# Substitutions in a minibinder against zeta toxin

The target is zeta toxin from Burkholderiaceae.

Target sequence: MIDVSAPLMSHNHLYRHVRDVVGVRGLAVVGVGRAGERGFQMLYRFADACDRLEACGINVIFVYPKESVRHVFDAASIRAARYRQKECLFLDEGGRFFRKPIHTKSLRAIYLDNGMQPNATTDVTLLDETWDELLRAFFAKIIGRCLH

Starting binder: GRLVEVSRADFRVFAGRMFELDPSFADAWDLVEDDDEEEDSPVVRISLSAFEVFKREFERAGAGDPEARLRFERMRAQVEAQQ

This is the structural model for those sequences.
Amino acid sequence: MIDVSAPLMSHNHLYRHVRDVVGVRGLAVVGVGRAGERGFQMLYRFADACDRLEACGINVIFVYPKESVRHVFDAASIRAARYRQKECLFLDEGGRFFRKPIHTKSLRAIYLDNGMQPNATTDVTLLDETWDELLRAFFAKIIGRCLH
Amino acid sequence: GRLVEVSRADFRVFAGRMFELDPSFADAWDLVEDDDEEEDSPVVRISLSAFEVFKREFERAGAGDPEARLRFERMRAQVEAQQ
Repeated sequence: MIDVSAPLMSHNHLYRHVRDVVGVRGLAVVGVGRAGERGFQMLYRFADACDRLEACGINVIFVYPKESVRHVFDAASIRAARYRQKECLFLDEGGRFFRKPIHTKSLRAIYLDNGMQPNATTDVTLLDETWDELLRAFFAKIIGRCLH
Repeated sequence: GRLVEVSRADFRVFAGRMFELDPSFADAWDLVEDDDEEEDSPVVRISLSAFEVFKREFERAGAGDPEARLRFERMRAQVEAQQ
């Protein structure tokens, strides 16, 4: 599913690993396939969901393919307060973090427990008009697991 | 409709500020029909009809925000230069 040993490049141009970003109750990884502005706007659309996950001890990161470098750096420039305070934007620069590529206009959300083991996953196409609801349902499921 | 090009950085600052002022701006943002091959381009191609929606949204919710105004005015100048 993912290779936790693969480095990710943060928006600060630092190499990080999953162990550096996992929260006390785990990590939600959102891999974003190439999707133009739809891929970029995800950072805005889910800010409230990220806040709720983080309040539960689940850190959230967005991982973009190396071809989407502008998504990471433009977002850091624009939303400086959130992203300066927390490293949550990453490039899969080596292309080895996801064992299966994420297709264009698609995303993959993965919940890793605090031992960095994959615990839940969903794949969503951005062409499905319910894509936002599907991702929010996945986040709600994760929160439900952490409360019990 | 005819496409025009605006700075992607200007557009993203504008759209981000508009979304922060009113999350319903996502509907206008969705009017950008980027090709996945164009996402790393320094310009975004938008239709004139989508730009009119951005103008309407700016006037409704963004005119009091200096950053949204600066970026909208830059984009408007870029669009006008292509007419």

All structures and binding outcomes here are computed predictions, not measurements.

## The binder's first two helices and acidic loop

Q: True or false: changing binder proline 42 to glutamate is predicted to favor binding.

A: False; predicted binding is about the same. Pro42 only grazes target Arg70, whereas Glu42 forms a salt bridge with it. A charge pair on a loop may gain little over contact with water. The starting design remains the incumbent, the best so far and the basis for the next variant.

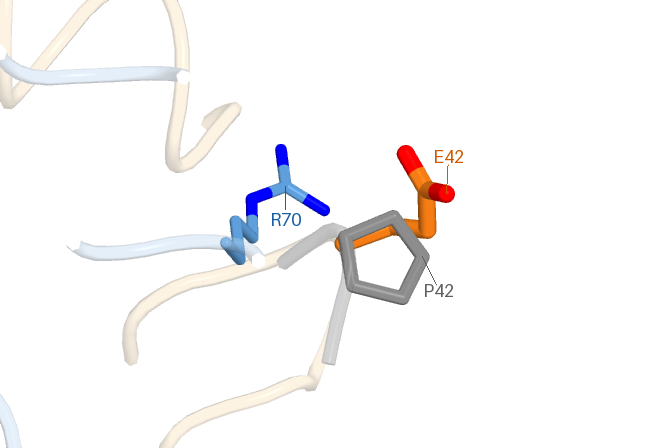
Proline 42 to glutamate beside target Arg70, with the old side chain gray, the new one orange and target residues blue. Here and below, any dashes link polar atoms that lie close in one sampled model; the text counts only contacts that most of the models share.

Q: With arginine 12 to glutamate and aspartate 30 to glutamine, does the modelled binder become less sticky?

A: Yes, far less sticky in the prediction. In the incumbent, Arg12 forms salt bridges with target Glu37 and Asp74, and Asp30 with target Arg38 and Arg45. The variant cannot be placed reliably, so its contacts are unknown. Losing both sets of charge pairs is a plausible cause.

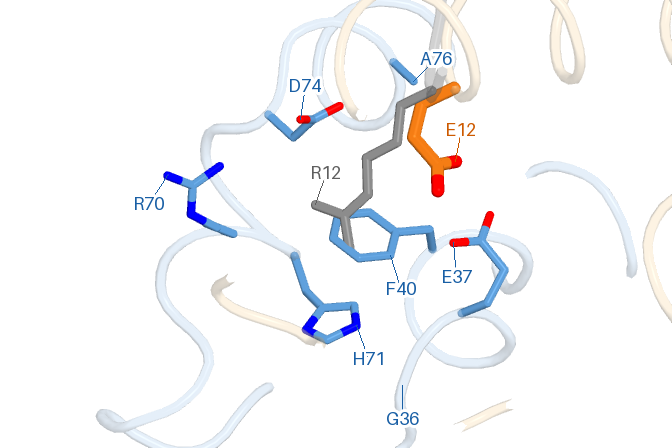
Arginine 12 to glutamate, with target Glu37, Phe40, His71 and Asp74.

Q: If we change glycine 16 to methionine, would predicted binding suffer?

A: Yes, it would. Gly16 hardly reaches target Tyr44, while Met16 rests against target Tyr44 and Ile78. The added contact does not explain the loss, though the first helix may need a small residue here to sit close.

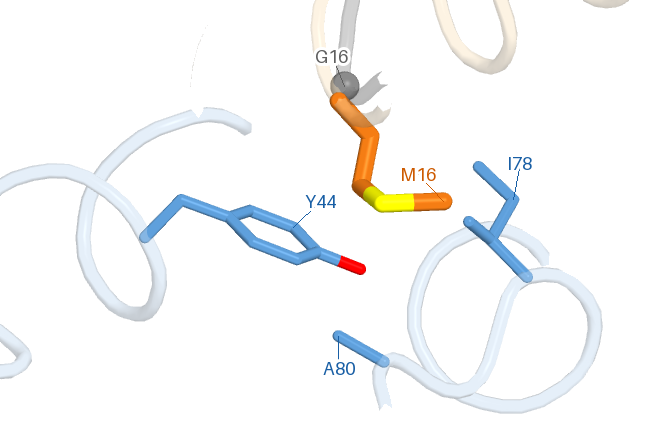
Glycine 16 to methionine, near target Tyr44, Ile78 and Ala80.

Q: True or false: phenylalanine 11 to histidine, with arginine 12 to glutamate, is expected to favor binding.

A: False; the pair is expected to disfavor it. His11 keeps the packing on target Glu37 and adds a hydrogen bond. Glu12, however, loses both of arginine's salt bridges and brings negative charge near that same glutamate. Hydrogen bonds to target Gln41 and His71 also disappear. Charge repulsion is a likely contributor, although neither substitution is tested alone.

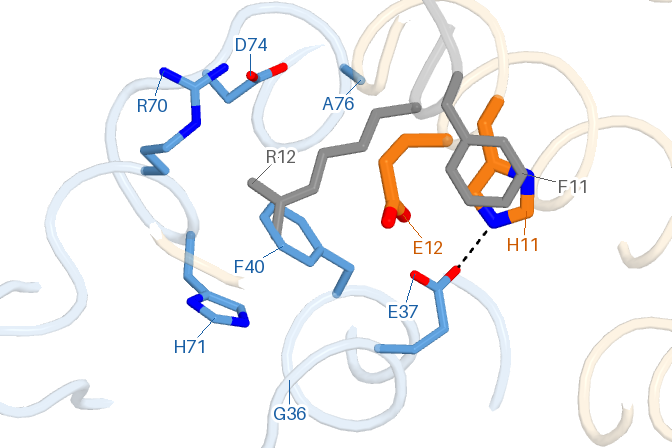
Arginine 12 to glutamate and phenylalanine 11 to histidine, with target Glu37, Phe40 and Asp74.

Q: With aspartate 36 to alanine and alanine 77 to arginine, is the binder predicted to become less sticky?

A: No, it is predicted to be about equally sticky. Ala36 keeps the packing on target Arg34 and Thr104, along with a backbone hydrogen bond to Arg34 that needs no acidic side chain. Binder position 77, on the fourth helix, makes no lasting target contact either way.

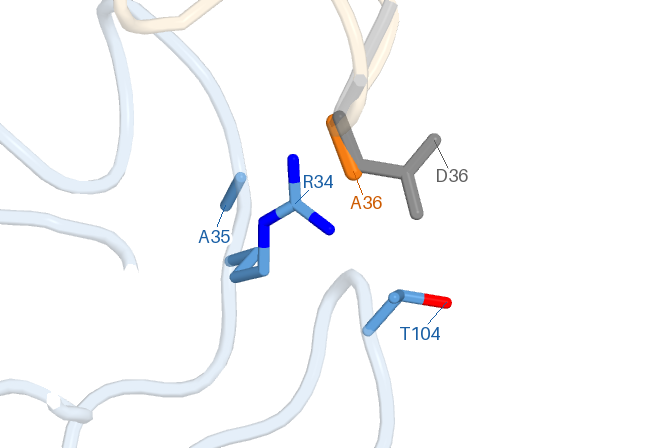
Aspartate 36 to alanine, beside target Arg34, Ala35 and Thr104.

Q: Would modelled binding suffer on changing glycine 16 to leucine?

A: Yes, it would suffer. Leu16 presses against target Tyr44, but binder Trp29 loses its own contact with that ring, and binder Asp30 loses its hydrogen bond to target Gln41. Together with methionine's result, this suggests that bulk here crowds the interface.

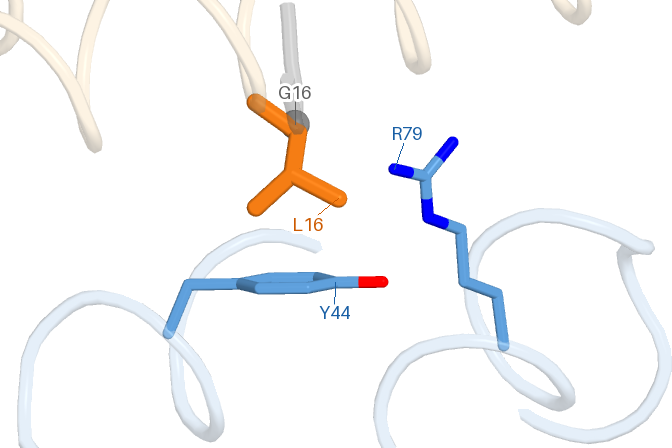
Glycine 16 to leucine, with target Tyr44 and Arg79.

Q: True or false: arginine 12 to tyrosine, with glutamate 39 to aspartate, would improve computed binding.

A: False; computed binding weakens. Tyr12 packs broadly and hydrogen-bonds to target Glu37, but cannot replace the salt bridges. Binder Glu39 has a salt bridge to target Arg34 and hydrogen bonds to target Ser68, His71 and the backbone of Ala35 and Gly36. The shorter Asp39 merely leans on His71. The whole binder also shifts, and either substitution could be responsible.

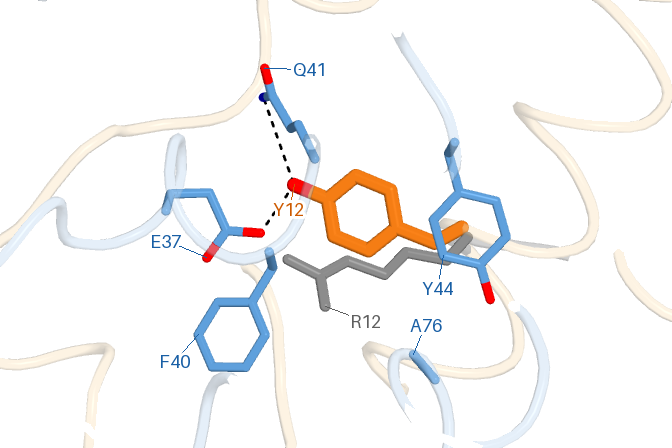
Arginine 12 to tyrosine near target Glu37, Phe40 and Tyr44, with the old binder laid onto the new pose.

Q: With aspartate 36 to histidine, does the modelled binder lose any grip?

A: No, its predicted grip is much the same. His36 retains the contacts with target Arg34 and Thr104 and adds one with target Ala35. Again, the negative charge looks dispensable.

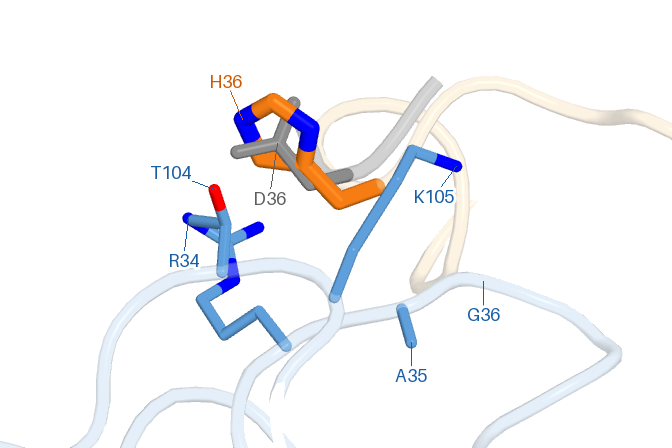
Aspartate 36 to histidine, near target Arg34, Ala35 and Thr104.

## Around target Arg34 and Arg45, and the scaffold behind

Q: If we change alanine 26 to valine and aspartate 36 to proline, would predicted binding suffer?

A: No, it would improve greatly, and this variant becomes the incumbent. Val26 packs against target Arg45, which alanine only brushes. Pro36 keeps the backbone hydrogen bond to target Arg34 and lies against target Arg34, Ala35 and Lys105. Valine may fill a small gap while proline stiffens the loop, but their shares cannot be separated.

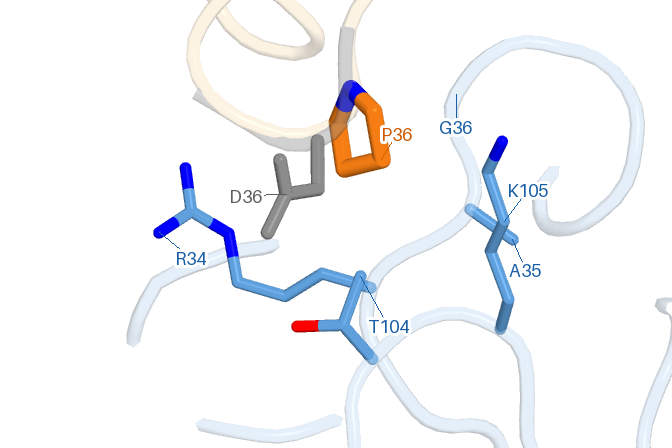
Aspartate 36 to proline, with target Arg34, Ala35 and Lys105.

Q: True or false: relative to the new incumbent, valine 26 to tyrosine is predicted to favor binding.

A: False; it is predicted to disfavor binding. Both side chains rest on target Arg45, so the contacts offer no explanation. Perhaps compact valine fits this spot better than a large ring.

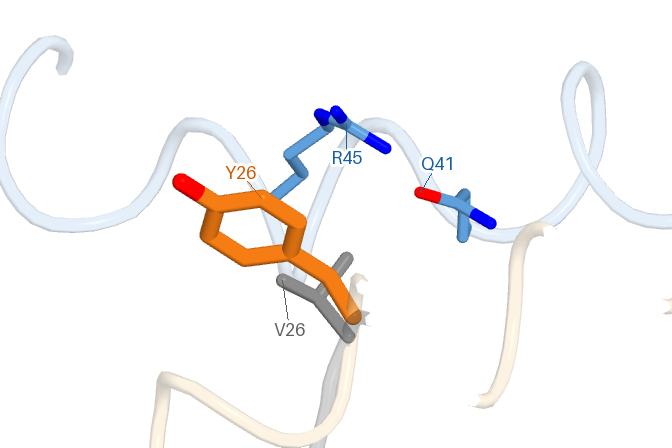
Valine 26 to tyrosine, beside target Gln41 and Arg45.

Q: With phenylalanine 58 to tyrosine, is the binder expected to become less sticky?

A: No, it is expected to stick about as well. Neither ring on the third helix makes steady contact with the target, so the added hydroxyl has no evident partner there.

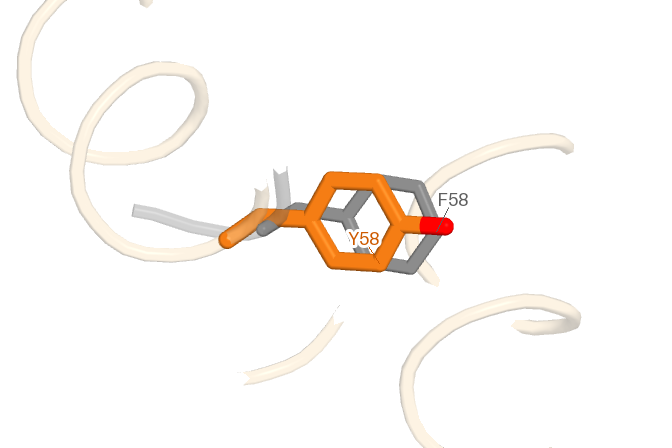
Phenylalanine 58 to tyrosine, with no target residue close enough to draw.

Q: Would computed binding suffer on changing proline 36 to tryptophan?

A: Yes, it would. Trp36 touches target Arg34 and Thr104 but gives up proline's packing on target Ala35 and Lys105. It also loses the backbone hydrogen bond that aspartate, alanine, histidine and proline all make, suggesting that loop shape matters more than side-chain size.

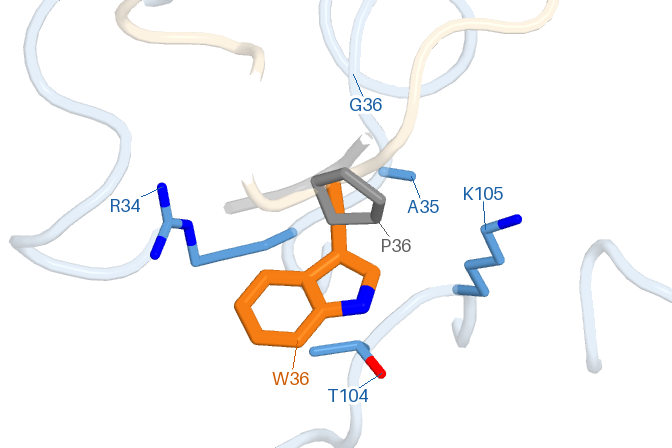
Proline 36 to tryptophan, near target Arg34, Thr104 and Lys105.

## Along the binder's first helix and its surroundings

Q: True or false: glutamate 20 to phenylalanine would strengthen modelled binding.

A: False; modelled binding is essentially unaffected. Glu20 just skims target Tyr44, while Phe20 settles against target Arg82 and Tyr83. The contacts do not reveal why this extra packing brings no benefit.

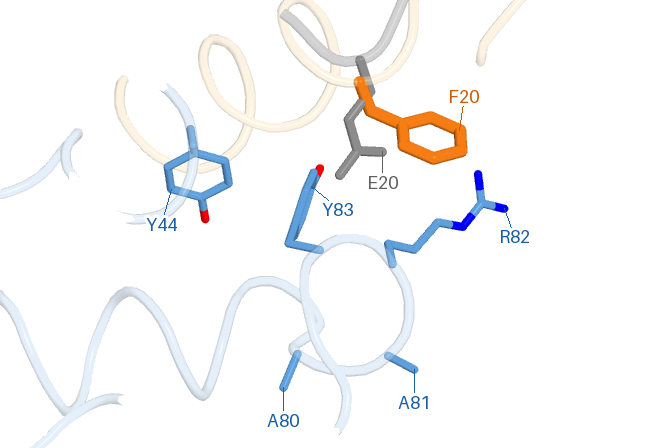
Glutamate 20 to phenylalanine, with target Tyr44, Arg82 and Tyr83.

Q: With phenylalanine 19 to alanine, is the binder predicted to become less sticky?

A: No, it is predicted to become stickier, and Ala19 joins the incumbent. Phe19 contacts target Tyr44 and Arg45, whereas alanine keeps only Tyr44. Binder Asp34 also gains packing on target Glu37. Removing the ring may let the surrounding surfaces settle together.

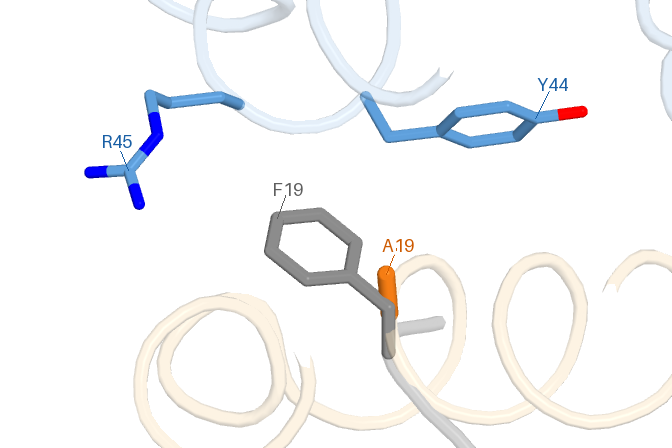
Phenylalanine 19 to alanine, beside target Tyr44 and Arg45.

Q: If we change glutamate 33 to aspartate, would predicted binding suffer?

A: No, it would hold steady. In the loop, Glu33 has no regular partner on the target, while Asp33 forms a salt bridge with target Lys105. Binder Asp30 meanwhile loses packing on target Arg38, possibly offsetting the gain.

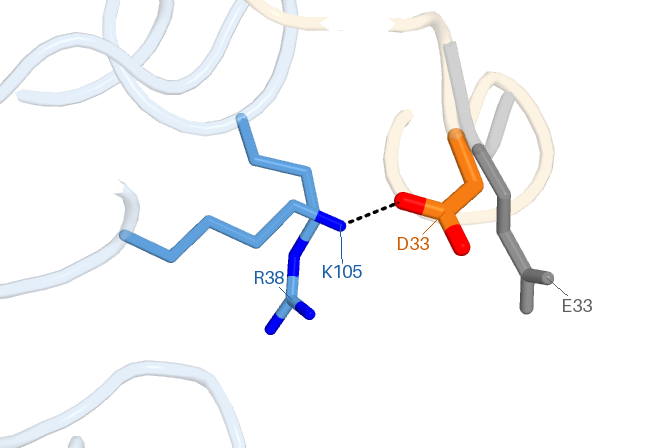
Glutamate 33 to aspartate, with target Arg38 and Lys105.

Q: True or false: alanine 9 to tyrosine, with glutamate 80 to arginine, is expected to favor binding.

A: True; predicted binding improves, and both substitutions enter the incumbent. Where Ala9 makes no lasting contact, Tyr9 hydrogen-bonds to target Ser77 and packs against it and target Ile78. A hydroxyl-bearing ring suits such a partly polar, partly greasy patch. Binder position 80 stays out of steady contact, making tyrosine the likelier contributor.

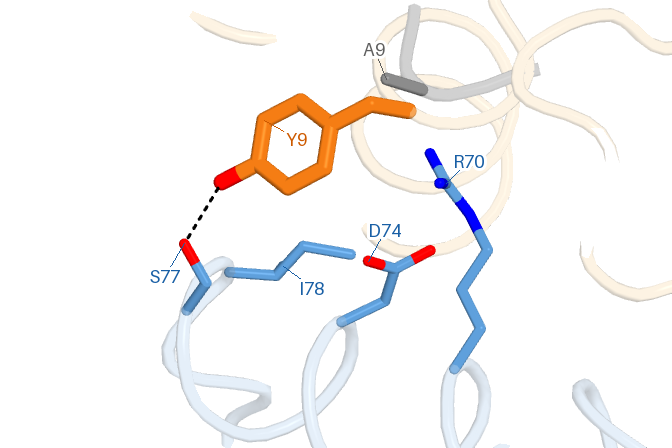
Alanine 9 to tyrosine, near target Asp74, Ser77 and Ile78.

Q: With tyrosine 9 to glutamine, does the modelled binder become less sticky?

A: Yes, it is modelled as less sticky. Gln9 loses target Ser77 and Ile78 and only grazes target Ala75. A new salt bridge from binder Glu20 to target Arg79 apparently cannot compensate. Since binder Arg80 is still present, this supports a role for the tyrosine itself.

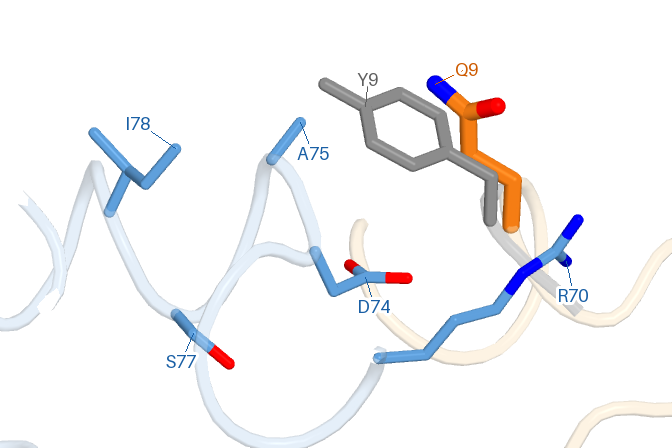
Tyrosine 9 to glutamine, with target Ala75, Ser77 and Ile78.

Q: If we change glutamate 20 to methionine and valine 26 to tyrosine, would computed binding suffer?

A: Yes, severely. In this incumbent, Glu20 touches target Tyr44 and Ala81 and hydrogen-bonds to the latter's backbone; Met20 keeps none of this. Tyr26 adds hydrogen bonds to the backbone of target Tyr44 and Arg45, yet binder Tyr9 loses target Ser77 and Ile78. Tyr26 is unfavorable alone in an earlier variant, so it probably contributes, but methionine's share is unknown.

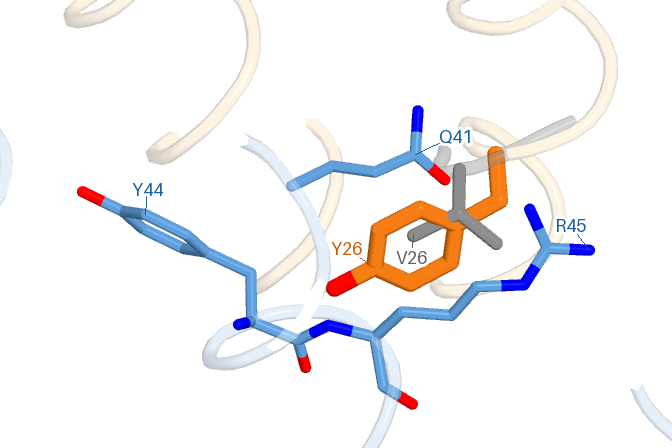
Valine 26 to tyrosine, with target Gln41, Tyr44 and Arg45.

## The whole interface

The best design carries alanine 9 to tyrosine, phenylalanine 19 to alanine, alanine 26 to valine, aspartate 36 to proline and glutamate 80 to arginine. Its interface is modelled with confidence, and its predicted binding is far better than that of the start.

Final binder: GRLVEVSRYDFRVFAGRMAELDPSFVDAWDLVEDDPEEEDSPVVRISLSAFEVFKREFERAGAGDPEARLRFERMRAQVRAQQ

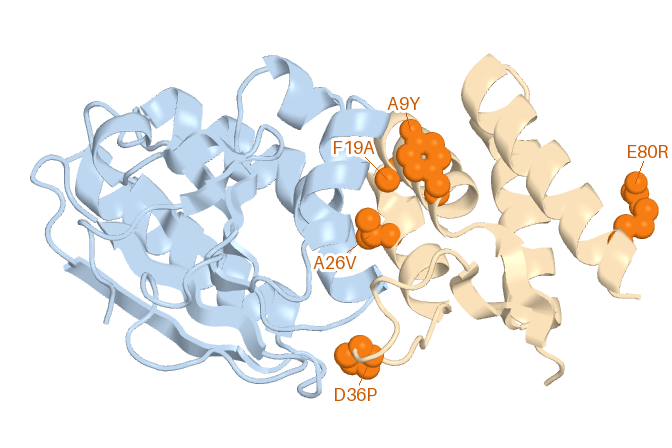
The final complex, with the target pale blue, the binder pale orange and side chains that differ from the start as orange spheres.

The predictions favor a binder that matches the target's charges: Arg8 and Arg12 facing target Glu37, with Arg12 also reaching target Asp74; Asp30 facing target Arg38 and Arg45; and Glu39 reaching target Arg34, Ser68 and His71. Binder Trp29 supplies a broad ring against target Phe40, Gln41 and Tyr44. These roles are inferred from contacts and, for positions 12, 30 and 39, from paired substitutions.

Around that core, the predictions favor tyrosine at binder position 9, glycine at 16, a small alanine at 19, and compact valine at 26 together with proline at 36. They disfavor variants that remove the positive charge at 12, add bulk at 16, or place large rings at 26 or 36. Extra salt bridges from positions 33 and 42 bring no clear predicted gain.